Biochemist: The target is ribosomal-protein-alanine N-acetyltransferase from Bacteroidota: MNLPPYDKFPEIDSETIILREIQDDDIKDVVEISFYDAMPALTVENAKEMQDRINLDYQNGSSIHWGIANKQTNQIMGTLGYYRGFDHGIGELGCVLKSEFYGKGFMTTAMKLAAEFGINYMVLQK

The starting nanobody, numbered sequentially like the target, is: EVQLVESGGGLVQAGGSLRLSCVASGITVSIAFLAWYRQPPGNERDWVATIAGVFIGYADSVKGRFTVSRDNAKNTLYLQMNSLEPEDTATYYCWDNFNRIWGQGTLVTVSS

Computed backbone of the complex, before any changes:
């Protein structure tokens, strides 16, 4: 398997969205969808702490999380990632969108892109 | 207007069970990001459980004893609490993470 961390954070494009690294600038815009270990962020400070923990998990090879950004505006619309390690070659993928972006195909597209990355690049069994 | 109304609290003996309800209006529970918190007497609110899409998670102190679920037809979030302990005594709150709204809370008292 080819597990995180990587030399460069893997960005994944489609026609409508880009899966990219969440930056400090994004934190204020993602509080409503930020969580760590299922616990939601209640403040911007919580969201930043949670993103720092997520980034540490990436560096330790136990997760990878993307922001789901609108390709034209670069606005974060949601988050998606493998969040429970890769024991036994199994990756579990989770996705959350801001409520205004549901029903437009963004989740389906994002999940397909990340699943293909998991199978083809990380060489997950499942 | 978004509203969350908790119910189902009460007095129960240790080892007992309760099911809490959170009836939502102004949102659709099936696509919402919802959580249960609790505030023990004299303490801060503690996270209990989350349900967001297909994603479900629990605080370590309640794993295996509590189950979060929802009924989309009734637009209601549930917390099934089993094997209750005196330490579970608290006011339980429903939280809508997208809208940043708390419910009014429902009191659960677990006696020994």
């Amino acid at each position: 398997m080819n597990l995180p961390p990587y030399d460069k954070f893997p960005e994944i494009d489609s026609e409508t969205i880009i899966l990219r690294e969440i930056q400090d600038d994004d934190i204020k815009d993602v509080v409503e969808i930020s969580f760590y270990d299922a616990m939601p962020a209640l403040t911007v400070e919580n969201a930043k702490e949670m993103q720092d923990r997520i980034n540490l998990d990436y560096q330790n090879g136990s997760s990878i999380h993307w922001g789901i950004a609108n390709k034209q505006t670069n606005q974060i619309m949601g988050t998606l990632g493998y969040y429970r390690g890769f024991d036994h070659g199994i990756g579990e993928l989770g996705c959350v969108l801001k409520s205004e972006f549901y029903g437009k195909g963004f989740m389906t597209t994002a999940m397909k892109l990340a699943a293909e990355f998991g199978i083809n690049y990380m060489v997950l069994q499942k | 207007e978004v509203q969350l109304v908790e119910s189902g609290g009460g007095l129960v003996q240790a080892g007992g069970s309760l099911r809490l309800s959170c009836v939502a209006s102004g949102i659709t529970v099936s696509i919402a990001f919802l959580a249960w918190y609790r505030q023990p007497p004299g303490n801060e609110r503690d996270w209990v459980a989350t349900i967001a899409g297909v994603f479900i998670g629990y605080a370590d102190s309640v794993k295996g004893r509590f189950t979060v679920s929802r009924d989309n037809a009734k637009n209601t979030l549930y917390l099934q609490m089993n094997s209750l302990e005196p330490e579970d005594t608290a006011t339980y709150y429903c939280w809508d993470n997208f809208n940043r709204i708390w419910g009014q809370g429902t009191l659960v008292t677990v006696s020994s």

Structural biologist: Every structure and effect here comes from computer prediction, with nothing measured in a lab.

Biochemist: What does F98D do in the nanobody's CDR3?

Structural biologist: Phe98 rests against the target's Glu32, Ile33, Val96 and Ser99. The replacement underperforms in silico, and the model cannot place the nanobody reliably. An acid probably suits neither the nonpolar neighbors nor the negative Glu32.

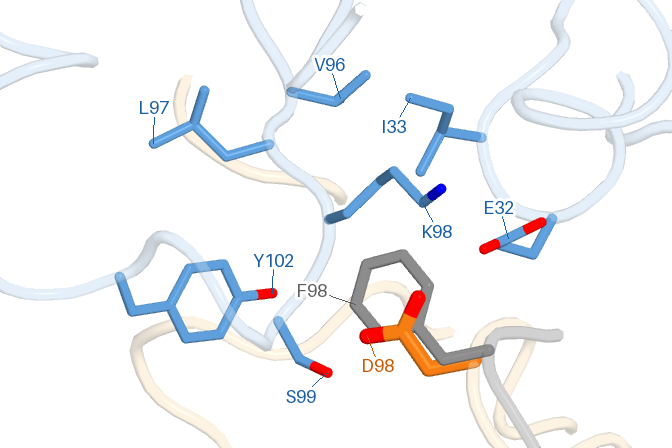
F98D near target Glu32 and Val96, with the old side chain gray, the new one orange and target residues blue. Each close-up shows one of several predicted models, with close polar atoms joined by dashes; the discussion ignores those that don't recur across predictions.

Biochemist: And N97T, next door?

Structural biologist: Asn97 lies against the target's Glu32 and hydrogen-bonds to its backbone. Predicted affinity decreases, and the binding mode becomes uncertain. Threonine branches close to the main chain and may crowd this spot.

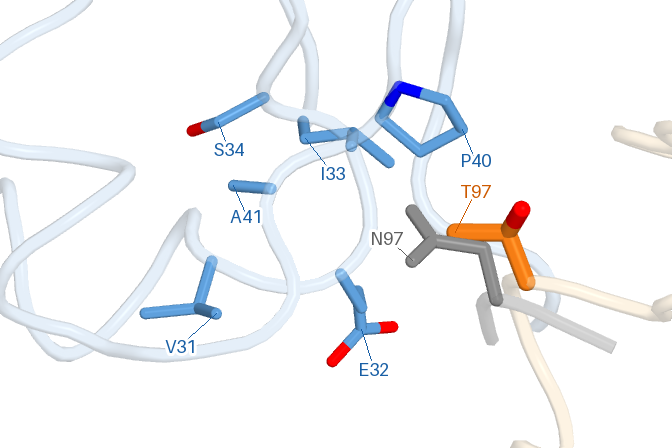
N97T with target Glu32 and Pro40.

Biochemist: How about F33M in CDR1?

Structural biologist: The nanobody's Phe33 meets the target's Ile33, Phe35 and Pro40. Methionine scores below it, with no dependable placement. A flexible chain may be a poor substitute for a flat ring here.

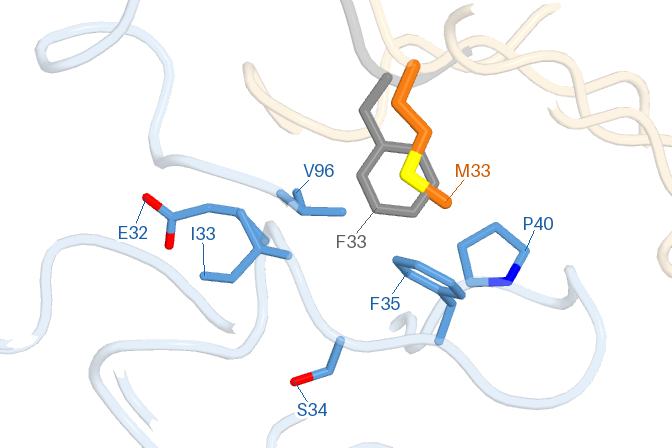
F33M with target Ile33, Phe35 and Pro40.

Biochemist: What happens with F55L in CDR2?

Structural biologist: Phe55 sits among the target's Phe35, Ala38 and Tyr83. Leucine is predicted to boost binding and enters the working design. It keeps those partners and adds Val96, while the nanobody's Val54 reaches target Cys95, though some contacts elsewhere lapse. The smaller side chain may let the loop settle closer.

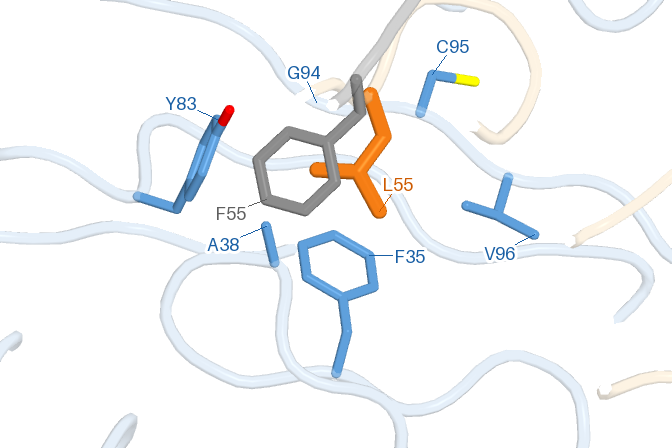
F55L with target Phe35, Ala38, Tyr83 and Val96.

Biochemist: What about F98L on that background?

Structural biologist: Phe98 now contacts the target's Glu32, Val96 and Ser99. The variant outperforms the working design in silico and replaces it. Leucine retains only Glu32, and CDR2 shifts: its Ile56 gains a backbone hydrogen bond to target Arg84, while contacts with Cys95 and Val96 go. Less bulk, still nonpolar, may allow better seating.

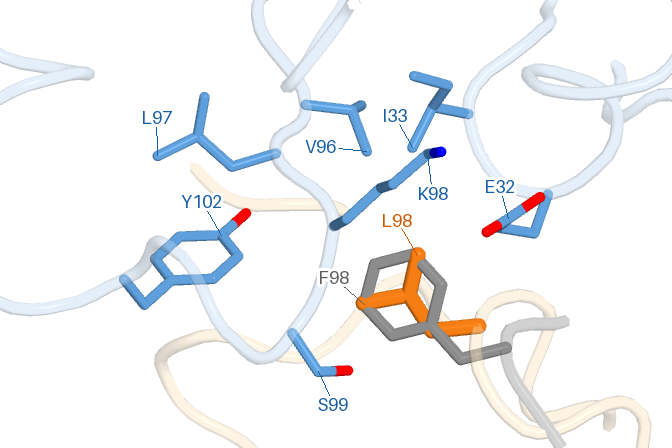
F98L with target Glu32, Val96 and Ser99.

Biochemist: And L98T at the same position?

Structural biologist: Leu98 leans on the target's Glu32. The predicted effect is negative, so leucine stays. Threonine only grazes Glu32 and Ser99, and the nanobody's Asn97 loses target Pro40, although its Val54 gains contacts. Threonine is probably too short or too polar.

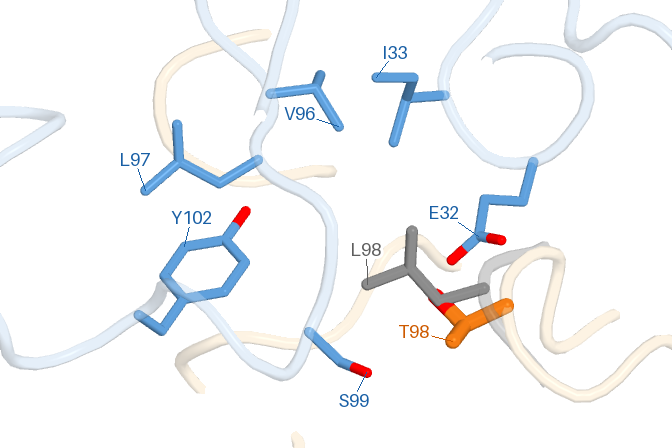
L98T with target Glu32 and Ser99.

Biochemist: Back in CDR2, how does L55Y fare?

Structural biologist: Leu55 now nestles against the target's Phe35, Ala38, Tyr83 and Gly94. Tyrosine scores far below it. It hydrogen-bonds to the backbone of target Gly94 and Cys95 but gives up Ala38, and the bond from nanobody Ile56 to target Arg84 disappears. The long ring seems to displace the loop, despite its new bonds.

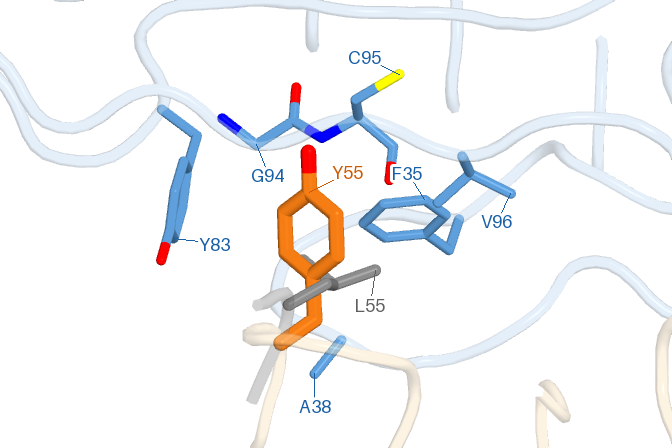
L55Y with target Ala38, Gly94 and Cys95.

Biochemist: What does R100W do in CDR3?

Structural biologist: Arg100 lies along the target's Leu42 and hydrogen-bonds to the backbone of Ala41 and Leu42. Predicted affinity decreases sharply. Tryptophan contacts target Val31 instead, and its rigid ring presumably cannot match arginine's reach toward those backbone oxygens.

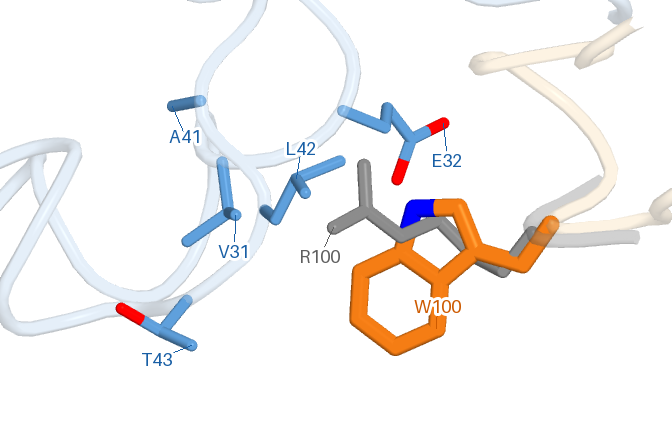
R100W with target Val31, Ala41 and Leu42.

Biochemist: And L55N?

Structural biologist: Leu55 still occupies the pocket around the target's Phe35, Ala38 and Tyr83. Asparagine is predicted to diminish binding greatly. It merely brushes Tyr83, and CDR1 loses target Ile33, Val96 and Tyr102. Though close to leucine in size, the polar amide likely suits this greasy pocket poorly.

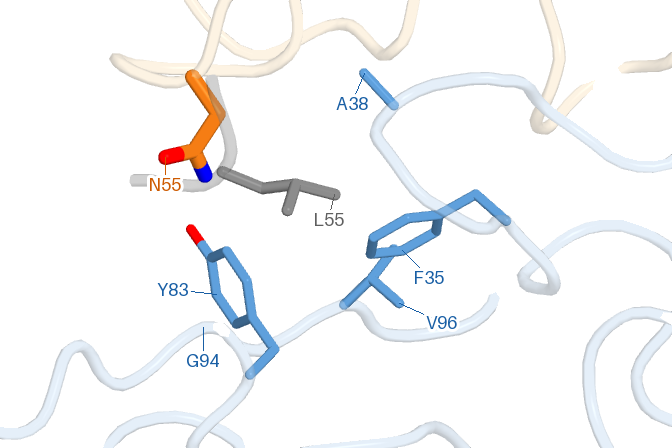
L55N with target Phe35, Ala38 and Tyr83.

Biochemist: What about the isomer, L55I?

Structural biologist: Leucine's partners on the target are again Phe35, Ala38, Tyr83 and Gly94. Isoleucine underperforms in silico, keeping all of them except Tyr83. The position of the branch appears to matter as well as nonpolar character.

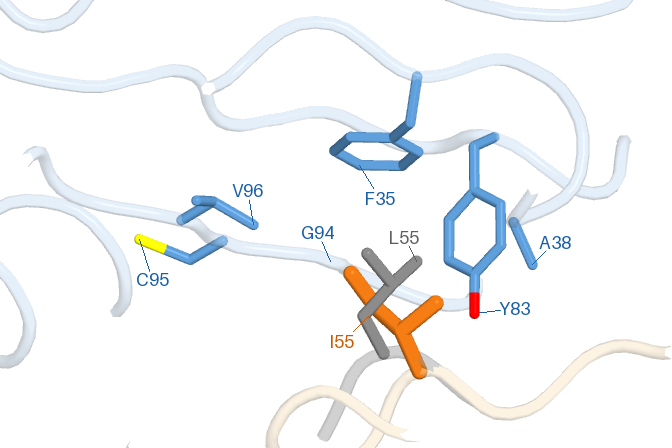
L55I with target Phe35, Tyr83 and Gly94.

Biochemist: And L55F, restoring the original residue?

Structural biologist: It replaces the same leucine, now with Leu98 in the nanobody, and the predicted effect is strongly negative. The ring holds the target's Phe35 and Tyr83 but loses Ala38 and Gly94. Like tyrosine, it may be too bulky to seat well.

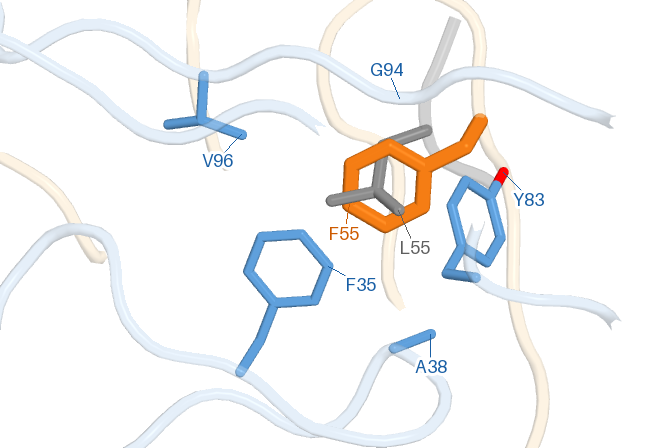
L55F with target Phe35, Ala38, Tyr83 and Gly94.

Biochemist: How does G57Q do, further along CDR2?

Structural biologist: Gly57 makes only glancing contact with the target's Ala38 and Arg84. Glutamine scores far below it, and no trustworthy arrangement emerges. There may be little room for a side chain, or the loop may need glycine's flexibility.

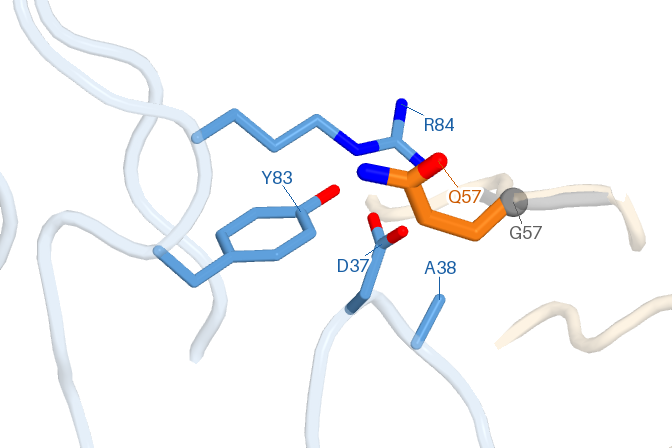
G57Q overlaid on the working design's pose, with target Ala38 and Arg84.

Biochemist: What happens with N97G?

Structural biologist: Asn97 has its hydrogen bond to the target's Glu32 backbone and also touches Pro40. Predicted affinity decreases. Glycine hardly reaches Glu32, the nanobody's Leu98 loses that residue, and its Arg100 drops the bond to target Ala41. Removing the side chain may loosen CDR3.

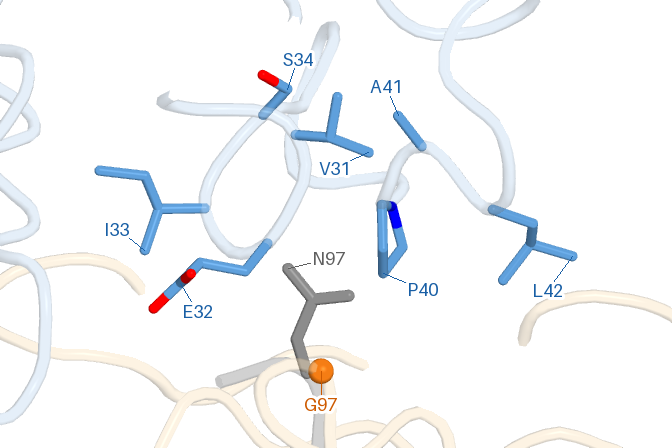
N97G with target Glu32, Pro40 and Ala41.

Biochemist: And F33I in CDR1?

Structural biologist: The nanobody's Phe33 now spans the target's Ile33, Pro40 and Val96. The replacement underperforms by a wide margin in silico. Isoleucine keeps Val96 and picks up Phe35, but loses the other two. Together with methionine, this suggests the patch needs a broad ring.

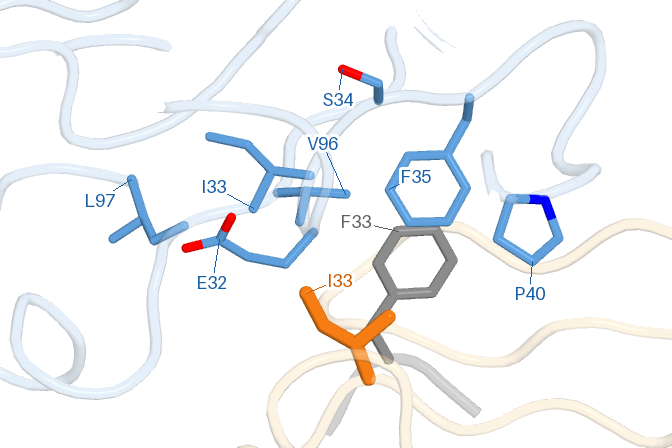
F33I with target Ile33, Phe35, Pro40 and Val96.

Biochemist: What does N97A do?

Structural biologist: It removes the same asparagine that contacts the target's Glu32 and Pro40. Alanine is predicted to boost binding and joins the working design. It only skims both residues. The nanobody's Ala35 gains Pro40, while its Arg100 loses the Ala41 bond and its side-chain packing against Leu42. These contacts don't explain the gain, but a methyl may avoid both threonine's crowding and glycine's looseness. Asparagine's hydrogen bond appears dispensable.

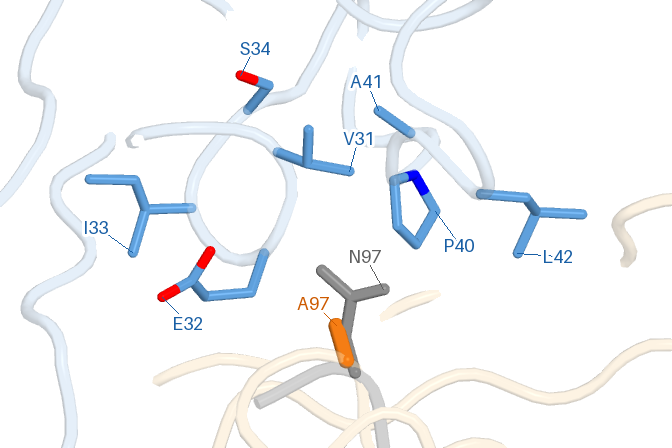
N97A with target Glu32 and Pro40.

Biochemist: How about G53M in CDR2?

Structural biologist: Gly53 has no consistent partner on the target. The predicted effect is positive, and the replacement is kept. Methionine reaches the target's Tyr102 and Met107, while the nanobody's Val54 gains a backbone-to-backbone hydrogen bond with target Cys95 and contact with Met111. The long nonpolar chain probably covers unused surface and steadies the loop against the target's strand.

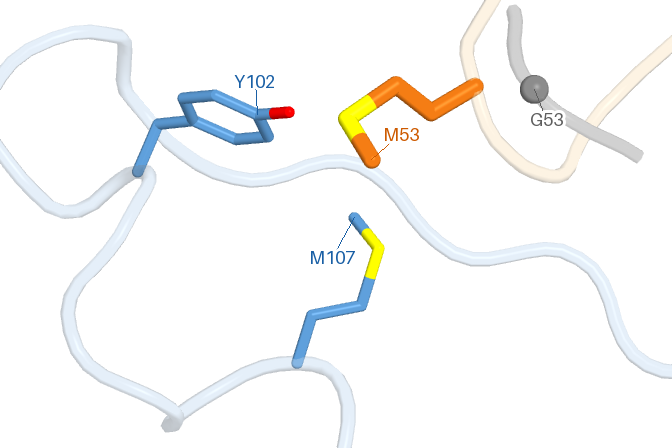
G53M with target Tyr102 and Met107.

Biochemist: And G57Y?

Structural biologist: Gly57 still sits at the fringe of the target's Ala38 and Arg84. Predicted affinity decreases steeply, and the model finds no convincing complex. As with glutamine, limited space or backbone flexibility is the likely cause, so glycine remains.

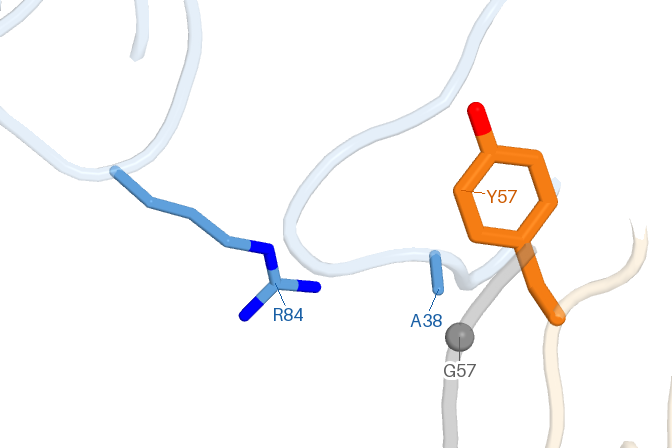
G57Y with target Ala38 and Arg84.

Biochemist: Which design comes out best overall?

Structural biologist: The one carrying G53M, F55L, N97A and F98L. It scores far above the start, with a confidently predicted interface: EVQLVESGGGLVQAGGSLRLSCVASGITVSIAFLAWYRQPPGNERDWVATIAMVLIGYADSVKGRFTVSRDNAKNTLYLQMNSLEPEDTATYYCWDALNRIWGQGTLVTVSS

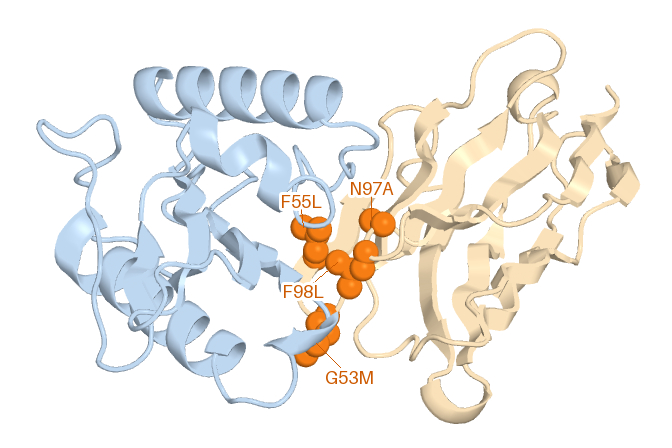
The final complex, with the target pale blue, the nanobody pale orange and side chains that differ from the start as orange spheres.

Biochemist: So what does this target want from a binder?

Structural biologist: The predictions favor well-fitted nonpolar side chains, backed by hydrogen bonds to the target's backbone. In CDR2, that means methionine at 53 against target Tyr102 and Met107, leucine at 55 among Phe35, Ala38 and Tyr83, and glycine at 57. The nanobody's Val54 and Ile56 supply backbone bonds to target Cys95, Tyr83 and Arg84.

CDR1 does best with phenylalanine at 33, over the target's Ile33, Pro40 and Val96. CDR3 favors a small alanine at 97, leucine at 98 beside target Glu32, and arginine at 100, bonded to the Leu42 backbone. The nanobody's Tyr37, Trp47, Thr50, Trp95 and Trp102 cover the target's loop from Ala38 to Leu42, and its Ile31 meets Tyr102, though no trial varies them.

The predictions argue against rings, asparagine or isoleucine at nanobody position 55, large side chains at 57, and methionine or isoleucine at 33. They also disfavor threonine or glycine at 97, short polar or acidic residues at 98, and tryptophan at 100.